# A nanobody against cytochrome c, side chain by side chain

The surface covered by this nanobody was a stretch of loop flanked by helices, where a phenylalanine lay among charged side chains. It belonged to a cytochrome c from Gammaproteobacteria. All structures, and all gains or losses in binding, were computed rather than measured.

The target sequence: MKLKTILNPGWVVALGLAVSAFAGSAQAADPRAGAKFYNMHCASCHGTRGKPRMPGVPDFSRGEALFRADSDLIRSIESGQGVMPAFRGLLSTYEMLDVIAYLRTLR

The starting nanobody: EVQLVESGGGLVQPGGSLRLSCAASGRTDSIDAVGWFRQAPGKGRELVASISTIDGDTYYPDSVEGRFTISRDNAKRMVYLQMNSLRAEDTAVYYCAALALADRDGYAVYWGQGTQVTVSS

Folding the sequences together gives this model.
């Protein structure tokens, strides 16, 4: 019943994904929702594809600013940094994670 | 966890070449990008090359474009920085960094210890 049930590629893929993606897919950030939050709150300075529109703003299209842990990015979004306003109380932690997931797609 | 060890730094004349290596160990399958940073004395770290392990896309700032090349040997878990046409202003400690998915905490950045590159005129 176990491994010798070599039914197929679909079943094997589902098993593998279920094991590794259990916590991830159930609670995974949504980059599509993140793009909406980004365009609403972030794009005026950071650009619609992460190319900055203001001096001193990081260029997300080139990946440099994304060499930062998610916890560090959340802290920057929550508390603000330099000319970037704080978003604590404006975005939930889940919405911040969605934005970060979207930012990870801009590379 | 991911561990990174740089090697290949040294003393080189202006116009010379040097190849840096970054050996990755641990959960290397979780690495989504590798970057080379440098830090000159009294300055902040700056990215000089990066490569995505997902699609192989590379990035270089203007200061090194055309002179530096990042490459990857996935089978050996190695990332390289080929530095050509070196200049005195390239003198710095060079660090390898990996953007990797940590278990439950999302992405983390792992750093090597650094390797010194000195270009003496």
């Amino acid at each position: 019943m176990k491994l010798k049930t070599i039914l197929n590629p679909g079943w094997v893929v589902a098993l593998g994904l279920a094991v590794s993606a259990f916590a991830g897919s159930a609670q995974a950030a949504d980059p599509r929702a993140g793009a909406k939050f980004y365009n609403m709150h972030c794009a005026s300075c950071h650009g619609t594809r992460g190319k900055p529109r203001m001096p001193g703003v990081p260029d997300f299209s080139r990946g440099e600013a994304l060499f930062r842990a998610d916890s560090d990015l959340i802290r920057s979004i929550e508390s603000g940094q330099g000319v970037m306003p704080a978003f604590r109380g404006l975005l939930s932690t889940y919405e911040m994670l969605d934005v970060i997931a979207y930012l990870r797609t801009l590379r | 966890e991911v561990q990174l060890v740089e090697s290949g730094g040294g003393l080189v004349q202006p116009g010379g070449s040097l190849r840096l290596s970054c050996a990755a160990s641990g959960r290397t399958d979780s690495i989504d990008a590798v970057g080379w940073f440098r830090q000159a004395p009294g300055k902040g770290r700056e990215l000089v090359a990066s490569i995505s392990t997902i699609d192989g896309d590379t990035y270089y700032p203007d200061s090194v474009e055309g002179r530096f090349t990042i490459s990857r040997d996935n089978a050996k878990r190695m990332v390289y920085l080929q530095m050509n046409s070196l200049r005195a202003e390239d003198t710095a400690v060079y660090y390898c960094a990996a953007l990797a998915l940590a278990d439950r905490d999302g992405y983390a950045v792992y750093w090597g210890q650094g390797t010194q590159v000195t270009v003496s005129s």

With each chain numbered sequentially, the binder's Ala33, Phe37, Ser50, Ala97, Leu99 and Val109 surrounded target Phe67. Each variant mutated the best nanobody so far, the working design, and replaced it only if predicted to bind better.

## CDR1 and its neighboring loops

The first variant was Ala33→Met + Gly106→Leu. Ala33 in CDR1 had rested against target Phe67, while Gly106 in CDR3 had only grazed target Asp70. The pair was predicted to bind far better and was kept. Methionine added contact with target Gly63, and leucine settled against target Asp70, so either larger side chain may have helped by burying more surface.

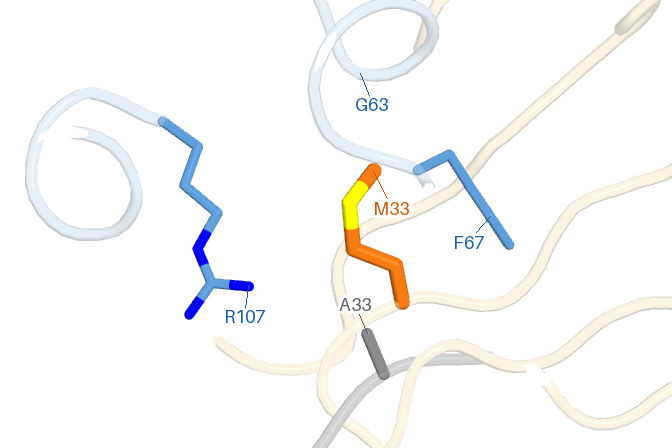
Ala33→Met near target Gly63, Phe67 and Arg107, with the old side chain gray, the new one orange and target residues blue. Each close-up shows one of several predicted models, with close polar atoms joined by dashes; the text follows the consensus of the predictions, so the two can differ.

Next came Met33→Asp + Ser52→Ala + Asp105→Gly. Met33 had touched target Gly63 and Phe67, Ser52 in CDR2 had lacked a steady partner, and Asp105 in CDR3 had brushed target Asp70. These mutations were predicted to improve binding and entered the working design. Asp33 stayed against Phe67 and formed a salt bridge with target Arg107, a plausible source of the gain. Binder Phe37, Leu47 and Tyr59 also added contacts along target Gly63 and Glu64.

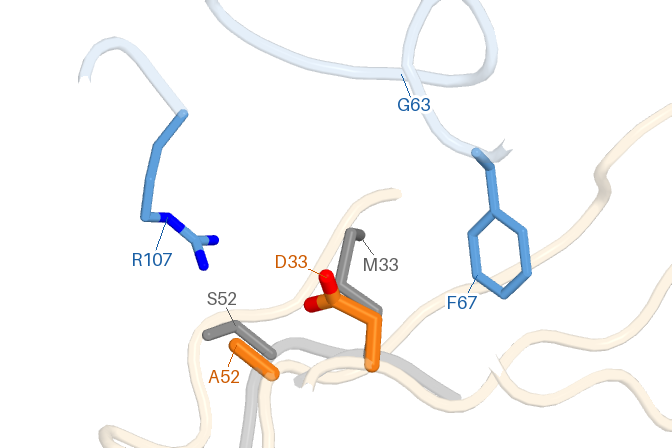
Met33→Asp + Ser52→Ala with target Gly63, Phe67 and Arg107.

## Around target Phe67

Tyr59→Asn + Val109→Phe changed a CDR2 tyrosine lying against target Arg62 and Gly63, and a CDR3 valine against target Phe67 and Arg68. It was predicted to bind much worse. Phe109 retained the valine's partners, but Asn59 found none, and the framework let go of target Glu64. Asparagine may have been too short, or phenylalanine too bulky.

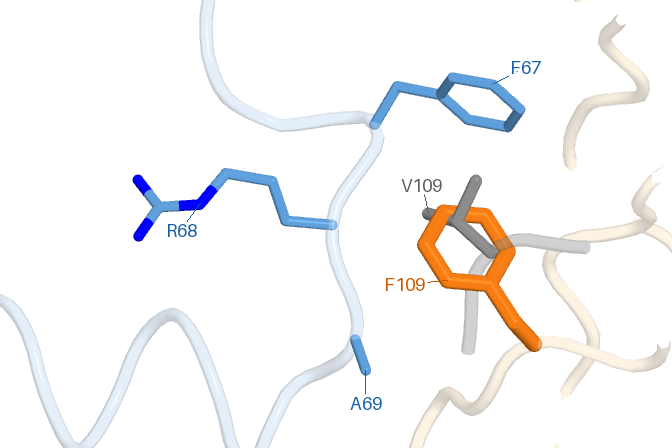
Val109→Phe beside target Phe67, Arg68 and Ala69.

Tyr59→Trp + Leu99→Ile altered the same tyrosine and a CDR3 leucine that touched target Phe67. The combination was predicted to be very damaging. Trp59 held target Arg62 but not Gly63, and although Ile99 still met Phe67, binder Val109 no longer did. Shape apparently mattered even when the chemistry was similar.

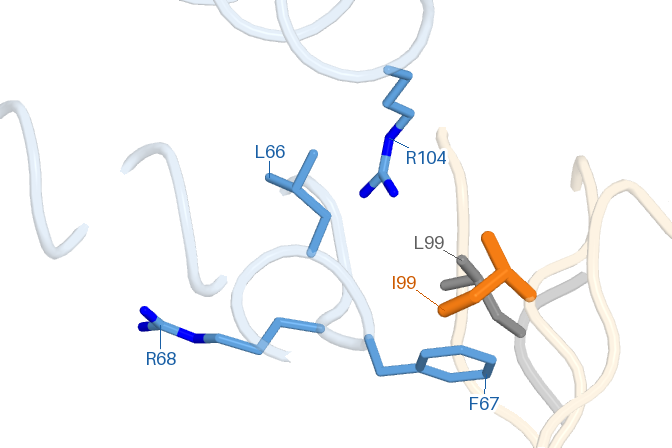
Leu99→Ile among target Leu66, Phe67, Arg68 and Arg104.

In Gly35→Phe + Tyr107→Ile, the CDR1 glycine had scarcely reached target Phe67. The CDR3 tyrosine had leaned on target Asp70 and Arg104, hydrogen-bonding to Asp70 through its backbone. Binding was predicted to be severely impaired. The nanobody could not be placed reliably, leaving crowding at position 35 and loss of the tyrosine ring as conjectures.

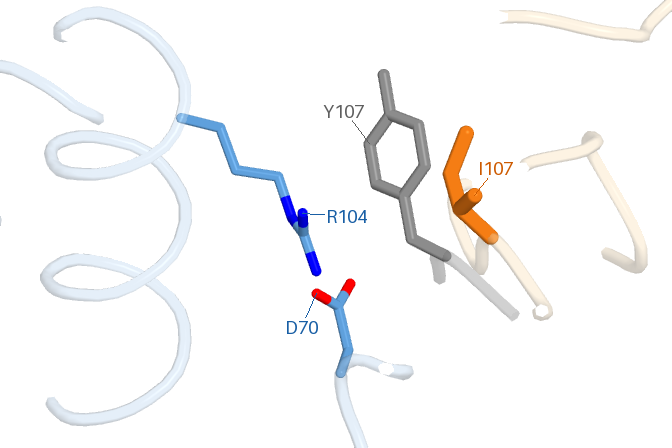
Tyr107→Ile, laid onto the earlier design's pose, with target Asp70 and Arg104.

## Along target Asp70

Ala98→Met + Tyr107→Asp replaced that tyrosine again, along with a CDR3 alanine at the fringe of target Phe67. This variant was predicted to bind far worse. Met98 remained peripheral. Asp107 kept the backbone hydrogen bonds and even formed a salt bridge with target Arg104, but it put negative charge beside target Asp70. Repulsion may have outweighed the new attraction.

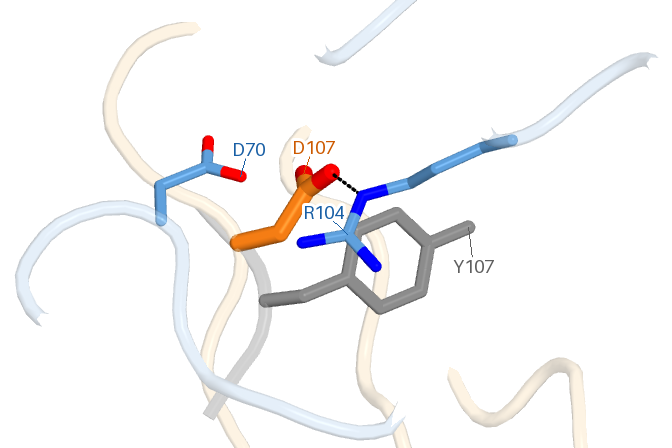
Tyr107→Asp with target Asp70 and Arg104.

Asp33→Ala + Leu106→Gly restored two starting residues. The aspartate had engaged target Phe67 and Arg107, and the leucine target Asp70 and Leu97. The reversal was predicted to impair binding greatly. Both the salt bridge and the leucine's packing disappeared, suggesting that at least one was important.

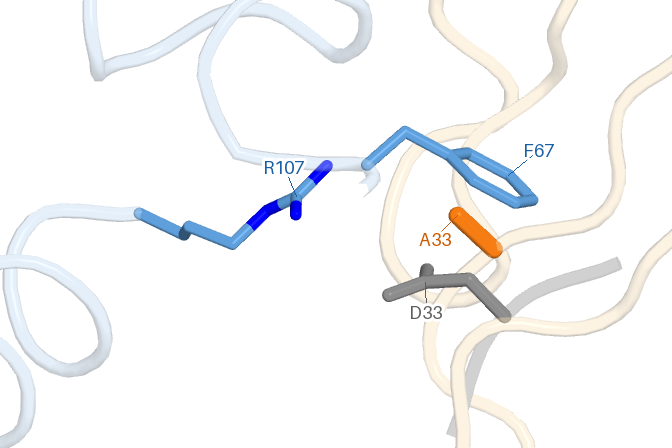
Asp33→Ala near target Phe67 and Arg107.

Val34→Leu + Gly105→Ser involved a CDR1 valine that skimmed target Phe67 and a glycine that skimmed target Asp70. It was predicted to be tolerated, with binding about unchanged, and was not adopted. Both new residues stayed marginal, which probably explained the indifference.

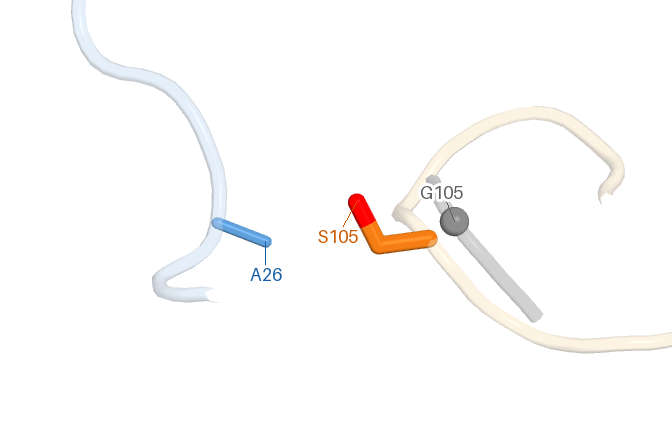
Gly105→Ser with target Ala26.

## Where CDR1 and CDR3 flank the ring

Gly35→Val + Val109→Leu enlarged the glycine at the edge of target Phe67 and the valine touching target Phe67 and Arg68. Predicted binding was much worse. Val35 now pressed on the ring and Leu109 kept both partners, yet contacts with target Arg62 and Glu64 were lost elsewhere. Extra bulk may have shifted how the target loop sat.

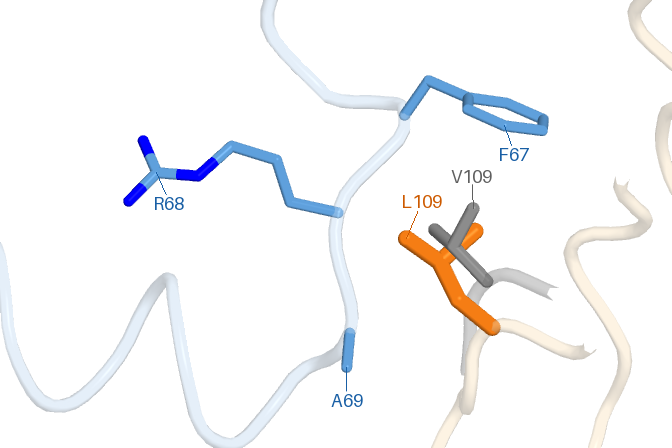
Val109→Leu beside target Phe67, Arg68 and Ala69.

Ala98→Pro + Leu99→Glu + Leu106→Ile lay entirely in CDR3. Ala98 had grazed target Phe67, Leu99 had rested on it, and Leu106 had covered target Asp70 and Leu97. Together they were predicted to be highly damaging. No dependable arrangement emerged to show why, though proline could have distorted the backbone and glutamate would be costly to bury beside a phenyl ring.

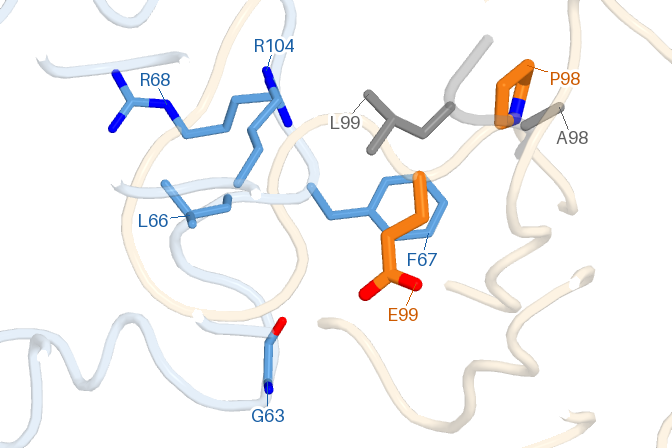
Ala98→Pro + Leu99→Glu, superimposed on the earlier design's pose, near target Leu66, Phe67, Arg68 and Arg104.

Asp32→Ile + Val34→Leu changed a CDR1 aspartate with no lasting target contact and the valine that skimmed target Phe67. The result was predicted to bind better and became the working design. Ile32 only brushed target Arg104, and Leu34 stayed peripheral. Elsewhere, binder Ser50 gained a hydrogen bond to target Arg107, binder Ala52 closed against that arginine, and the framework traded its contacts with target Glu64 for another with Phe67. The benefit therefore seemed indirect. Since Val34→Leu had appeared in a neutral variant, Ile32 was the likelier contributor, though it was never tested alone.

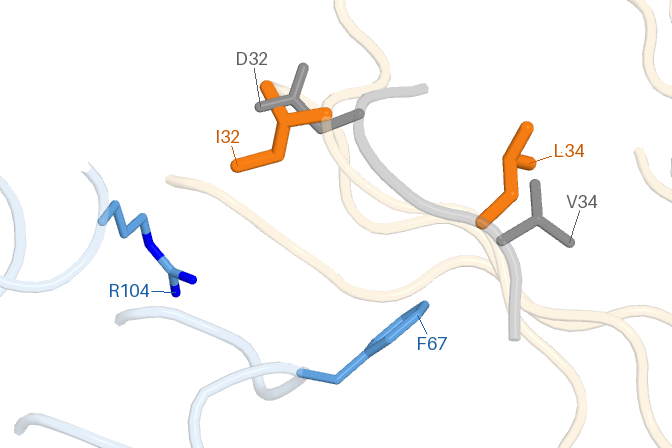
Asp32→Ile + Val34→Leu with target Phe67 and Arg104.

## Target Arg107 and the rim

In Asp33→Glu + Gly56→Asp + Ala108→Ser, the aspartate had touched target Phe67 and paired with target Arg107. Gly56 in CDR2 had been unengaged, and Ala108 in CDR3 had just reached target Ala69. The variant was predicted to bind about equally well and was set aside. Glu33 preserved the salt bridge and the others added nothing, so either acid seemed to serve.

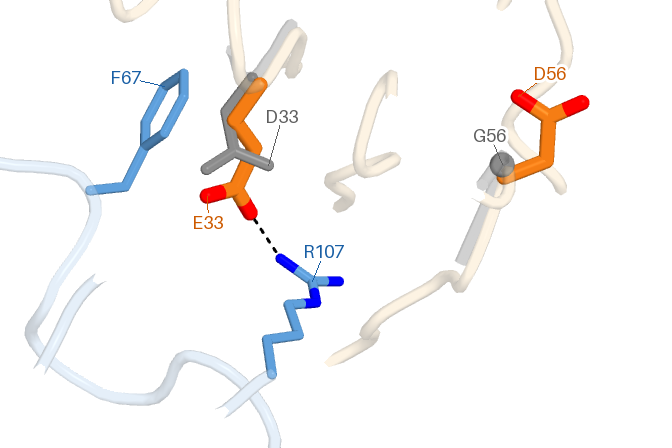
Asp33→Glu + Gly56→Asp with target Phe67 and Arg107.

Asp55→Asn + Asp103→Pro + Ala108→Ser combined the same alanine mutation with changes to partnerless aspartates in CDR2 and CDR3. These were predicted to be tolerated without benefit. Asn55 hydrogen-bonded to the backbone of target Arg107, but such a bond may merely have replaced one to water.

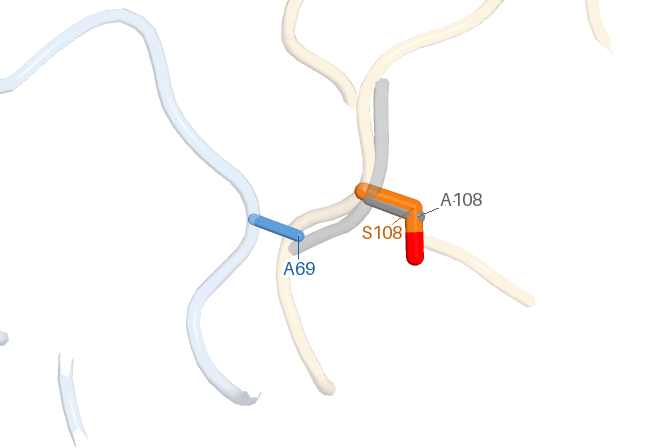
Ala108→Ser next to target Ala69.

Asp33→Tyr + Gly35→Arg + Asp57→Phe replaced the glycine near target Phe67 and two acids, in CDR1 and CDR2, that formed salt bridges with target Arg107. A large loss of binding was predicted. The modelled complex was too uncertain to interpret, but removing the arginine's partners while adding a bulky positive residue was plausibly a poor match.

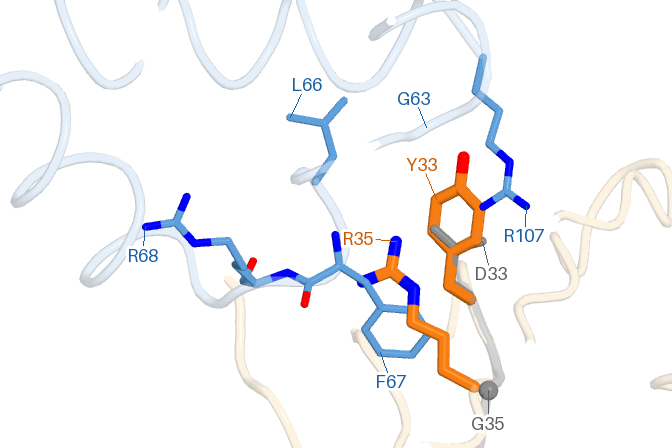
Asp33→Tyr + Gly35→Arg, overlaid on the earlier design's pose, near target Gly63, Phe67 and Arg107.

## The aromatic pocket and the CDR3 edge

Ser50→Asn + Val109→Ile altered two neighbors of target Phe67. The CDR2 serine had also hydrogen-bonded to target Arg107, and the valine had met target Arg68. The pair was predicted to impair binding. Both positions lost close contact with the ring and the hydrogen bond vanished, suggesting little room for even modest enlargement.

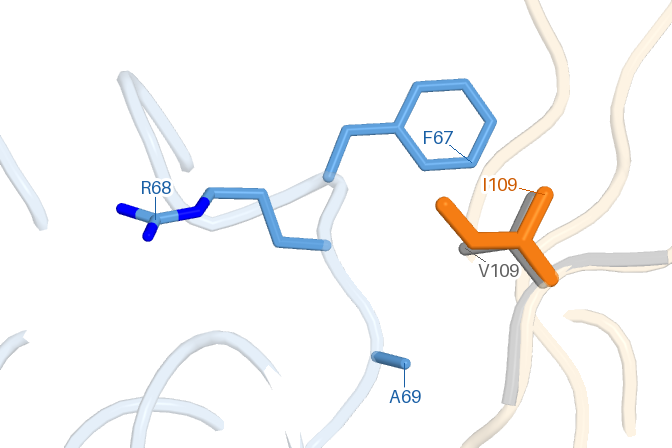
Val109→Ile beside target Phe67, Arg68 and Ala69.

Asp33→Glu + Leu101→Pro lengthened the acid facing target Phe67 and Arg107 and replaced a CDR3 leucine that had no steady partner. Predicted binding hardly moved, so the working design stood. Glutamate again held the salt bridge, while Pro101 stayed off the target.

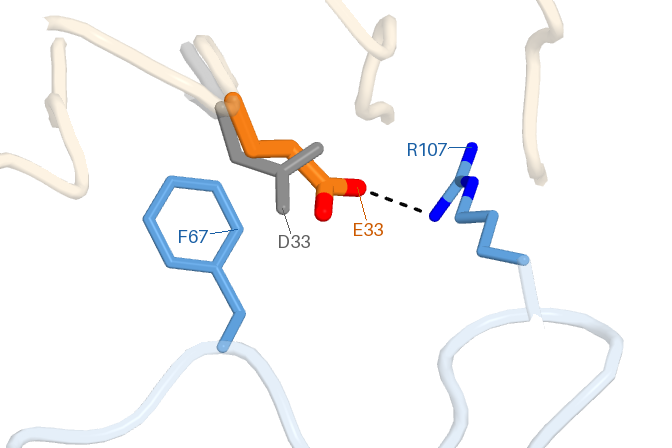
Asp33→Glu near target Phe67 and Arg107.

Leu34→Asp + Tyr107→Phe changed the leucine bordering target Phe67 and the tyrosine against target Asp70 and Arg104. It was predicted to bind worse. Phe107 reproduced the tyrosine's contacts, but target Arg107 lost its contact with binder Ala52 and a hydrogen bond to the backbone of binder Asp57. A charge at the usually inward-facing position 34 may have unsettled the loops, although the missing hydroxyl could also have mattered.

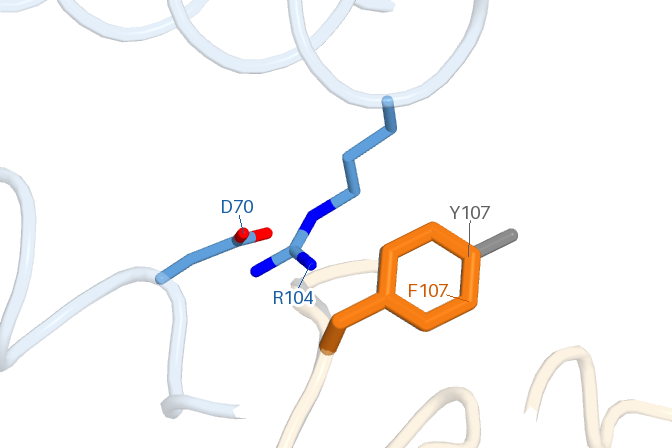
Tyr107→Phe with target Asp70 and Arg104.

## The whole interface

The best design carried Asp32→Ile + Ala33→Asp + Val34→Leu + Ser52→Ala + Asp105→Gly + Gly106→Leu. It was predicted to bind far better than the starting nanobody, with moderate confidence in the modelled interface.

Its sequence: EVQLVESGGGLVQPGGSLRLSCAASGRTDSIIDLGWFRQAPGKGRELVASIATIDGDTYYPDSVEGRFTISRDNAKRMVYLQMNSLRAEDTAVYYCAALALADRGLYAVYWGQGTQVTVSS

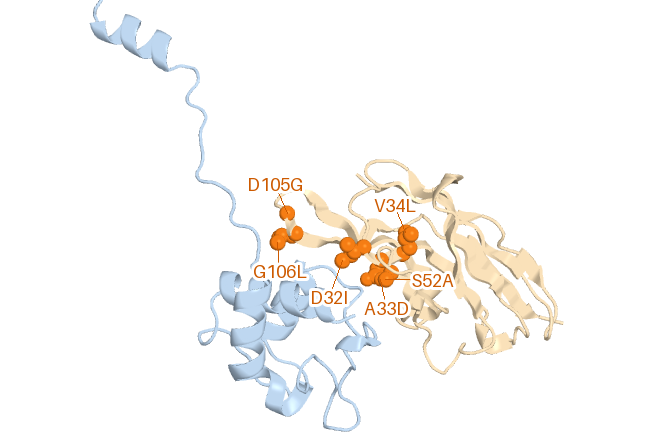
The final complex, with the target pale blue, the binder pale orange and side chains that differ from the start as orange spheres.

What did this target want? Because mutations came in groups, the lessons for single positions remained inferences. The predictions favored a snug, largely nonpolar pocket for target Phe67, lined by binder Phe37, Leu47, Ser50, Ala97, Leu99 and Val109, with glycine leaving room at 35. For target Arg107 they favored an acid at binder position 33, either aspartate or glutamate, supported by Asp57 and small residues at 50 and 52.

At the edges, they favored binder Tyr59 against target Arg62, binder Leu106 over target Asp70 and Leu97, and binder Tyr107 against target Arg104 with its backbone bonded to Asp70. They disfavored variants that enlarged binder positions 35, 50 or 109, replaced Tyr59 or Leu99, or put an acid at 34, 99 or 107.